Mutating a nanobody against an SRPBCC domain protein

The starting design is a 121-residue nanobody set against an SRPBCC domain-containing protein from Cytophagales.

Target: MASIKRVFQLELSPDEVFHKFINELGIWWPREYSWSQEKLQNINIEARKNGLCTETGPHGFRSDWGRVTEIDIPHSIVFKWQISPQRVPEPDPSKASTVSIQIEEGKSGSTNLFFEHRDFENHGEGAEEYMQAMDSEMGWDYILALFLKYATK

Starting nanobody: QVQLQESGGGLVQPGGSLRLSCAASGRTFSTDDMSWFRQAPGKEREFVAVAFGGGGRTFYADSVQGRFTVSRDDAKNTVYLQMNSLKPEDTAVYYCAIAKSGFGIPLPDYWGQGTQVTVSA

Predicted starting complex, target first:
């Protein structure tokens, strides 16, 4: 099964790109794409190996949507995307897809960010449709446009 | 049982307008995303517009931005699509879809039967 790939060039250092993408995820992640929506308190990735990817919301709501499997700050982070095609948490990492962020220095203080979401076949039933939806105007294009708007203001 | 019923399709001349409605039943949908897709003959179904649950935010495909308006009435469990400045390229079967709230992209869980919109001179 094919993967989703995007490449961006940013006028920021690798450390700044990593921090804004990962550590400040909750500032730019679309509230519409969360369980808590308008009442969202935070979207977080614990930036360490085996760190949890979580959402927190009102009344003590907390749910995991992934787990970090590889990290080398500020150059890379790989995490399992543990949300099924039915949009429910999937605790079994063998049934999860994989998101990879690679960050490389470019020319004169610029930075290249390589985004990849792969292994959709691990989700099982509905995986191809899931990948096509994520690879669309409503999917990663929508989400990553919000990142770019945040990172370049 | 969740059911979606579209209405409001028809034949219209270029530059004309139509308003589609989709009534949902079976439960409350106020936190769910209500969206419109369309499928022209020989083409894949494509996204048109979404009215997100919980906040009234909307999003549009580039091809319809500025011409179409999506809105919802949660008391009636109904989503609307006001289509203005219609073009022959807008000819398609229009489908209403509902996606449950969750983390990540709102994949539709429910689809309507569709309503035909035809734009021709």
């Amino acid at each position: 099964m094919a993967s989703i790939k995007r490449v961006f060039q940013l006028e920021l250092s690798p450390d700044e790109v990593f921090h804004k993408f990962i550590n400040e995820l909750g500032i730019w992640w679309p509230r519409e794409y969360s369980w808590s929506q308008e009442k969202l308190q935070n979207i977080n990735i614990e930036a360490r190996k085996n760190g949890l990817c979580t959402e927190t919301g009102p009344h003590g709501f907390r749910s995991d949507w992934g787990r970090v499997t590889e990290i080398d700050i500020p150059h890379s982070i790989v995490f399992k995307w543990q949300i099924s095609p039915q949009r429910v948490p999937e605790p079994d990492p063998s049934k999860a897809s994989t998101v990879s962020i690679q960050i490389e220095e470019g020319k004169s203080g610029s930075t290249n960010l390589f985004f990849e979401h792969r292994d959709f076949e691990n989700h099982g039933e509905g995986a191809e449709e899931y990948m096509q939806a994520m690879d669309s105007e409503m999917g990663w294009d929508y989400i990553l446009a919000l990142f770019l708007k945040y990172a370049t203001k | 049982q969740v059911q979606l019923q579209e209405s409001g399709g028809g034949l219209v001349q270029p530059g004309g307008s139509l308003r589609l409605s989709c009534a949902a039943s079976g439960r409350t949908f106020s936190t769910d995303d209500m969206s419109w897709f369309r499928q022209a003959p020989g083409k894949e179904r494509e996204f048109v517009a979404v009215a997100f649950g919980g906040g009234g935010r909307t999003f549009y495909a580039d091809s319809v931005q500025g011409r179409f308006t999506v809105s919802r009435d949660d008391a009636k469990n109904t989503v609307y699509l006001q289509m203005n400045s219609l073009k022959p390229e807008d000819t398609a079967v229009y489908y209403c879809a509902i996606a449950k709230s969750g983390f990540g992209i709102p994949l539709p869980d429910y689809w309507g039967q569709g309503t035909q919109v035809t734009v021709s001179a």

Numbering is sequential along each chain and follows no antibody scheme. The nanobody's CDR3 loop lays Phe103 among hydrophobic target residues, while the flanking Gly102 and Gly104 hydrogen-bond to the backbone of target Ser34 and Tyr33. CDR2 and nearby framework residues cover target Glu32, Glu137, Met138 and Tyr142. All structures and changes in binding here come from computation, and none has been checked by experiment. Each variant is compared with the parent sequence, the best design up to that point.

What does F52R/P106F do? Nanobody Phe52 rests against target Glu32 and Tyr33, and Pro106 against target Tyr33 and Met138. Predicted affinity decreases sharply, and the model cannot place the nanobody reliably. Either the lost aromatic ring or the lost proline rigidity could be responsible.

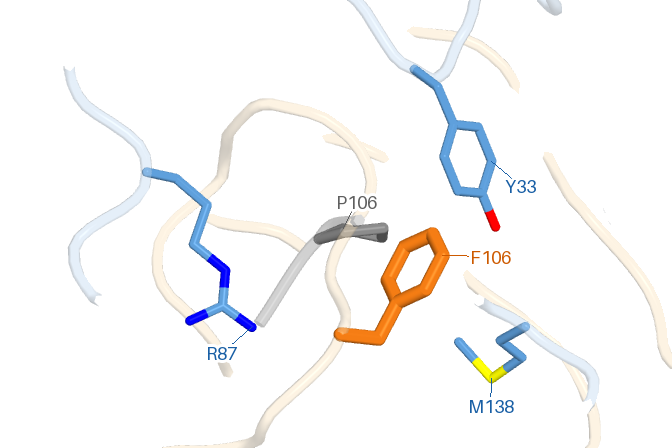
P106F near target Tyr33, Arg87 and Met138, with the old side chain gray, the new one orange and target residues blue. Here and below, any dashes link polar atoms that lie close in one sampled model; the text follows the consensus of the predictions, so the two can differ.

How does F103Y/L107R fare? Phe103 sits among target Trp29, Trp35, Ile43, Trp65, Trp81 and Ile83, while Leu107 touches target Pro85 and Tyr130. The result is a large predicted loss, with no dependable binding geometry. Both mutations bring polar groups to hydrophobic contacts, which may be costly, but their effects cannot be separated.

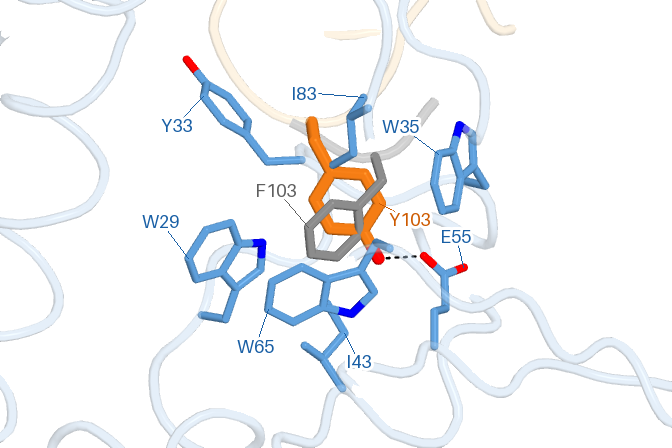
F103Y among target Trp29, Trp35, Ile43, Glu55 and Trp65.

What about I105V? Ile105 lies against target Ala133, Met134, Met138 and Gly139. Predicted affinity is essentially unchanged, and the parent sequence stays. Valine keeps these neighbors and adds target Tyr33, so isoleucine's extra carbon seems dispensable.

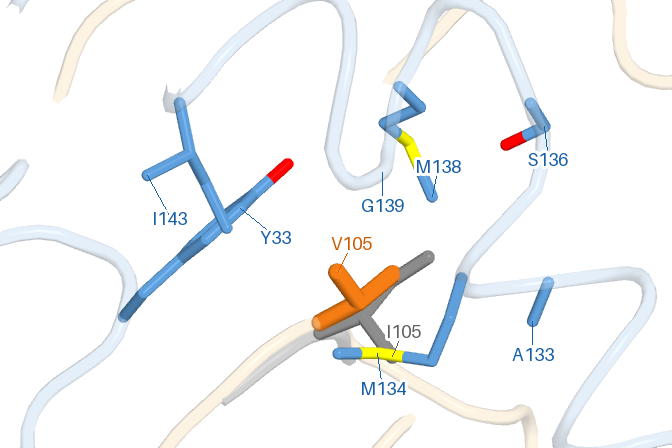
I105V with target Tyr33, Ala133, Met134 and Met138.

What happens with F103I? This mutation exchanges the ring in the target's tryptophan-rich pocket for a branched aliphatic group. Predicted affinity decreases. Isoleucine still meets target Trp35, Trp65, Trp81 and Ile83 and adds Ser34, but loses Trp29 and Ile43. Nanobody Gly104 gives up its backbone bond to target Tyr33, although Leu107 gains one to target Pro85. The smaller side chain probably fills the pocket less completely.

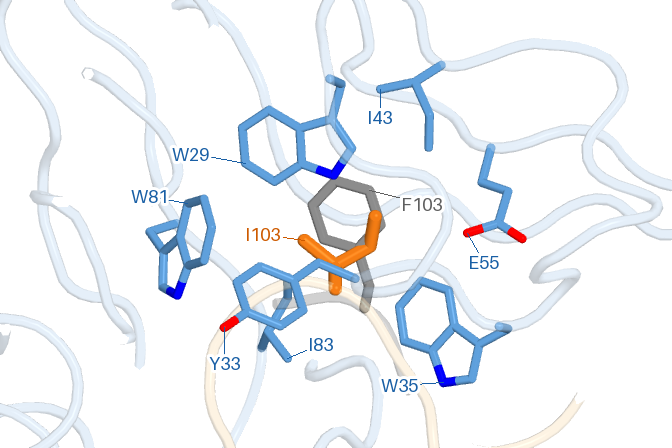
F103I with target Trp29, Trp35, Ile43, Trp81 and Ile83.

And F103V? Valine replaces the same ring among the target's tryptophans. A large predicted loss follows, and the nanobody's position becomes uncertain. Valine is shorter than isoleucine and presumably leaves still more of the pocket empty.

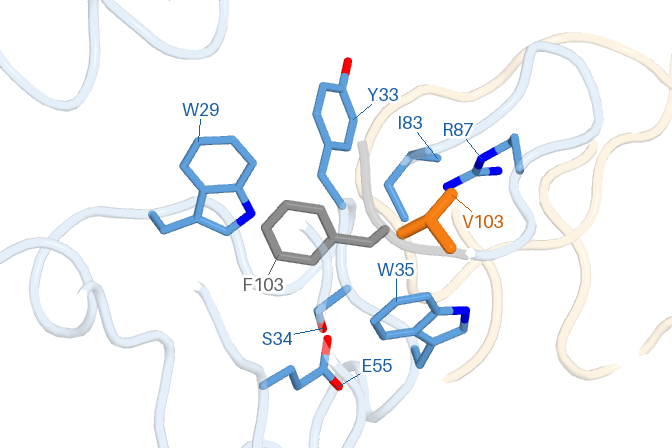
F103V laid onto the parent's pose, near target Trp29, Trp35 and Ile83.

Where does F103T lead? Here the pocket's phenylalanine becomes a small residue with a hydroxyl. Predicted affinity again decreases steeply, with no trustworthy model of the complex. Since the similarly sized valine fares as badly, lack of bulk may be explanation enough.

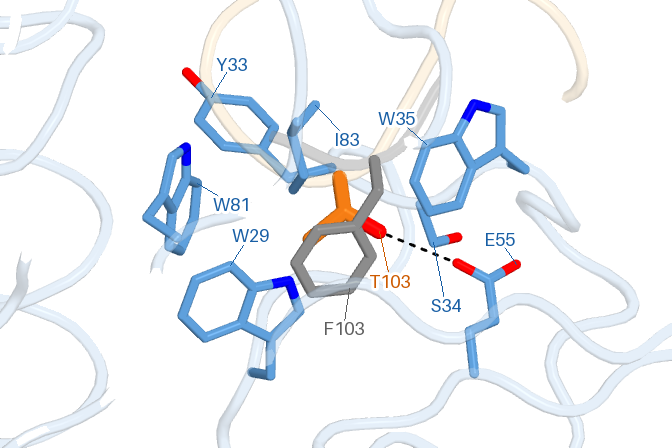
F103T near target Trp29, Trp35, Trp81 and Ile83.

What is the effect of R57K? Arg57, in CDR2, lies alongside target Glu32 and forms a salt bridge with it. Predicted affinity increases, and this variant becomes the parent sequence. Lysine keeps both the contact and the salt bridge, so the contacts do not explain the gain.

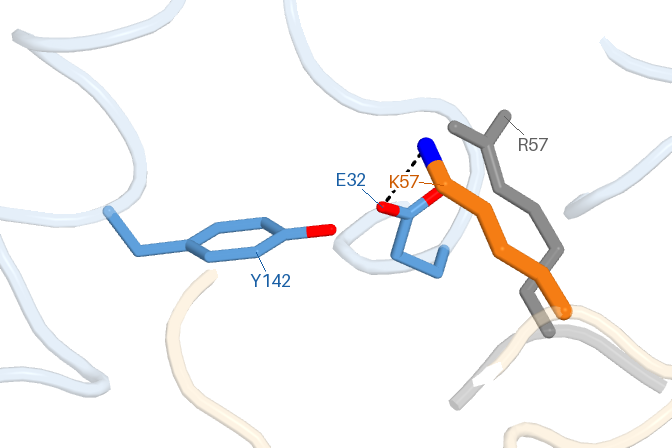
R57K beside target Glu32 and Tyr142.

How does P106Y compare? Pro106 is the CDR3 residue nestled against target Tyr33 and Met138. The variant shows a large predicted loss. Tyrosine makes no lasting contact with the target, which suggests that the site depends on proline's compact ring or on the bend it gives the loop.

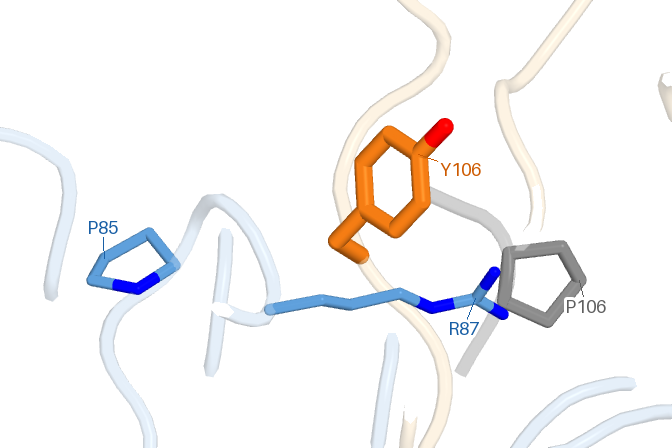
P106Y with the old binder laid onto the new pose, showing target Pro85 and Arg87.

What comes of G53K/G102A? Nanobody Gly53 only grazes target Gln37, whereas Gly102 hydrogen-bonds to the backbone of target Ser34. Predicted affinity decreases greatly, and no convincing pose emerges. Glycine permits close approaches and backbone angles that other residues resist, so either mutation might be the cause.

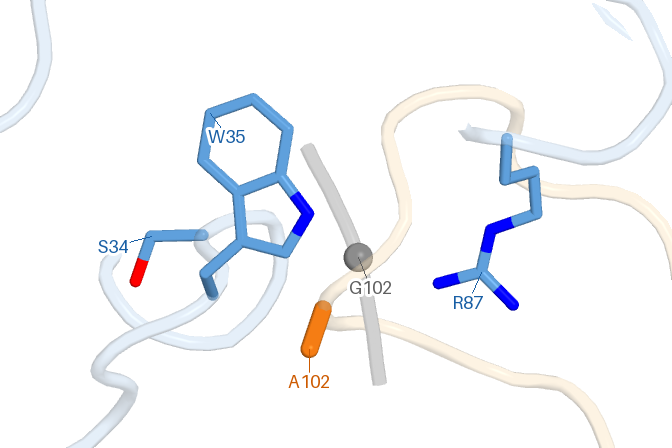
G102A laid onto the parent's pose, near target Ser34, Trp35 and Arg87.

What does P106D do? An acidic side chain replaces the proline next to target Tyr33 and Met138. The predicted loss is large, and the docking is unreliable. Charge probably suits this nonpolar spot poorly, but the similar result with tyrosine points to the removal of proline as a shared cause.

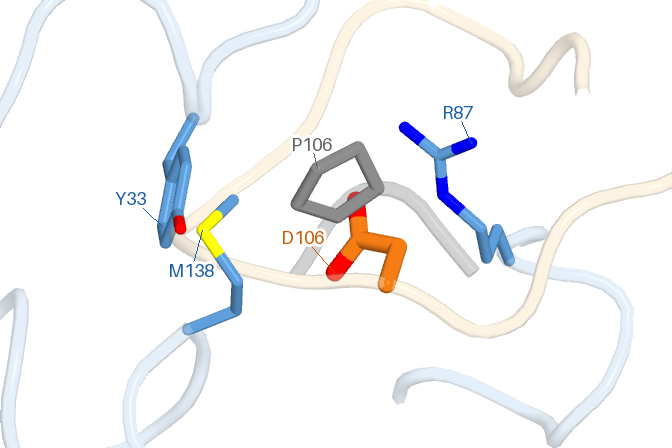
P106D laid onto the parent's pose, near target Tyr33, Arg87 and Met138.

How does I105A turn out? In the parent sequence, Ile105 touches target Ala133, Met134, Met138 and Gly139, and its backbone hydrogen-bonds to target Arg87. There is a predicted gain, and the mutation is carried forward with R57K. Alanine keeps the hydrogen bond and trades the other contacts for target Tyr33. A smaller residue may let the loop settle more comfortably, though the partial trim to valine shows no such benefit.

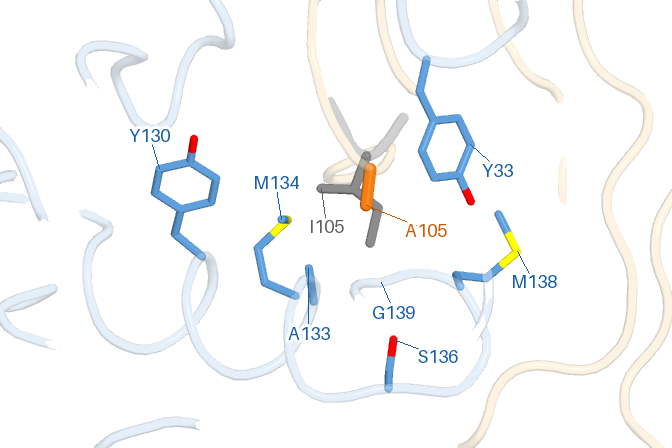
I105A with target Tyr33, Ala133, Met134 and Met138.

What about G102Y? Gly102 uses its backbone to hydrogen-bond with target Ser34 and Arg87. Predicted affinity decreases substantially. Tyrosine leans on target Trp35 and Arg87, but both bonds disappear, as do those from nanobody Thr31 to target Gln37 and from nanobody Lys100 and Gly104 to target Arg87. A side chain here likely pushes the loop out of position, which would also fit the G53K/G102A result.

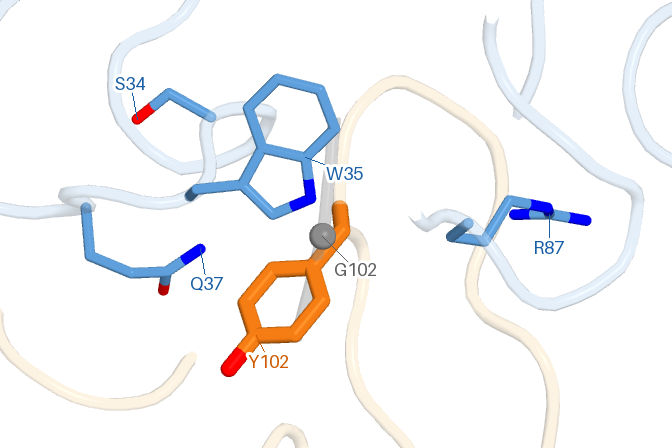
G102Y among target Ser34, Trp35, Gln37 and Arg87.

What happens with F29S/A99R? Nanobody Phe29, in CDR1, has no consistent target contact, and Ala99 just brushes target Arg87. Predicted affinity increases, and both mutations join the parent sequence. Ser29 makes no persistent contact either, while Arg99 lies against target Tyr33 and Arg87. Nanobody Ala105 now reaches target Pro85 and Tyr130, and Pro106 reaches target Ala133, although Gly102 and Gly104 lose their bonds to target Arg87 and Phe103 leaves target Ile83. The added packing may outweigh those losses and the repulsion between the arginines, but neither mutation is tested alone.

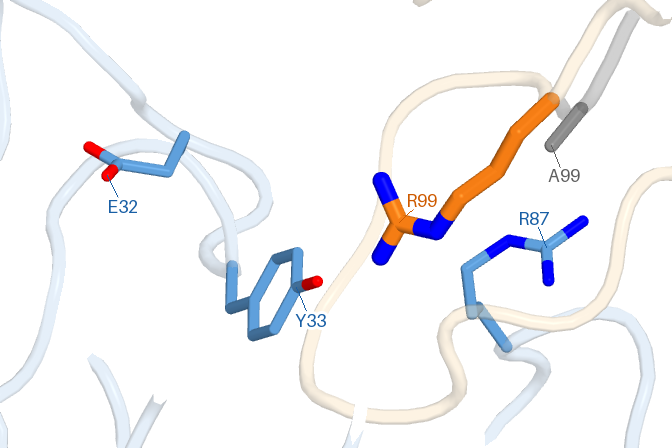
A99R near target Glu32, Tyr33 and Arg87.

How does G54F/D109P fare? Nanobody Gly54 skims target Gln37 and Glu38, and Asp109 forms a salt bridge with target Arg87. The outcome is a large predicted loss. Phe54 meets target Glu38, but Pro109 has no stable contact. Among other shifts, nanobody Thr31 loses its bond to target Gln37 and Arg99 moves from target Tyr33 to Met138. The missing salt bridge is a plausible cause, as is crowding by the new ring.

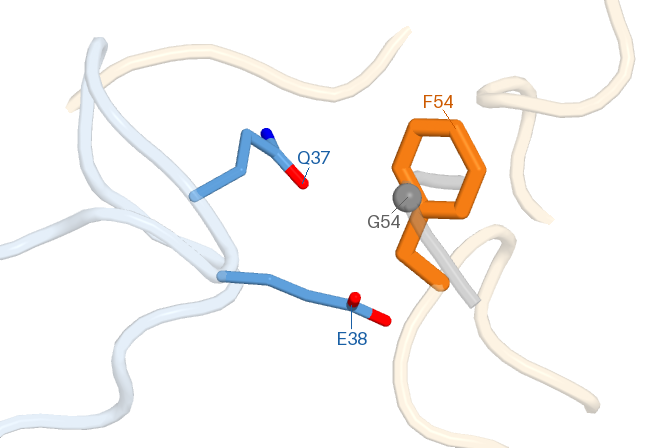
G54F beside target Gln37 and Glu38.

What is the effect of F59K? Phe59, in CDR2, covers target Glu137, Met138 and Tyr142. Predicted affinity decreases, so the parent sequence stays. Lysine keeps Met138 and Tyr142 but forms no salt bridge with Glu137, which nanobody Phe47 now touches instead. A flat ring probably covers this patch better than a flexible, charged chain.

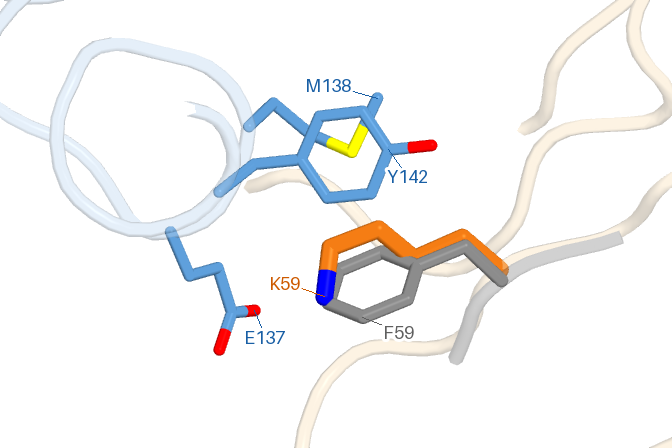
F59K with target Glu137, Met138 and Tyr142.

The best design overall carries F29S/R57K/A99R/I105A. Its predicted affinity is far higher than that of the starting design, and its interface is modelled with confidence.

Final nanobody: QVQLQESGGGLVQPGGSLRLSCAASGRTSSTDDMSWFRQAPGKEREFVAVAFGGGGKTFYADSVQGRFTVSRDDAKNTVYLQMNSLKPEDTAVYYCAIRKSGFGAPLPDYWGQGTQVTVSA

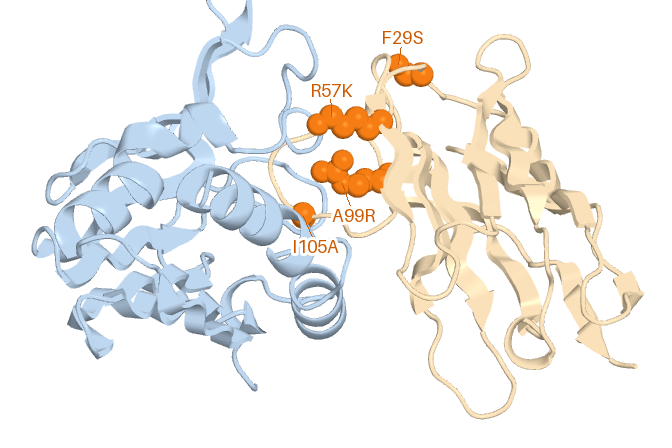
The final complex, with the target pale blue, the nanobody pale orange and the side chains that differ from the start as orange spheres.

What does this target want from a binder? The predictions favor a large hydrophobic ring at nanobody position 103, where phenylalanine meets target Trp29, Trp35, Ile43, Trp65 and Trp81. Around it they favor glycine at 102 and proline at 106, with alanine preferred to isoleucine or valine at 105. Phe59 suits the target's Met138 and Tyr142 patch. Lysine is preferred to arginine at 57, although its salt bridge does not persist in the final model, and Arg99 is favored in combination with Ser29.

Nanobody Phe52 beside target Tyr33, Leu107 beside target Pro85 and Tyr130, and Asp109 opposite target Arg87 also look worth keeping, though each is changed only in a double mutant. Gly104, never mutated, retains its backbone bond to target Tyr33. The predictions argue against shrinking residue 103, adding bulk at 102, replacing the proline at 106, or swapping the ring at 59 for lysine.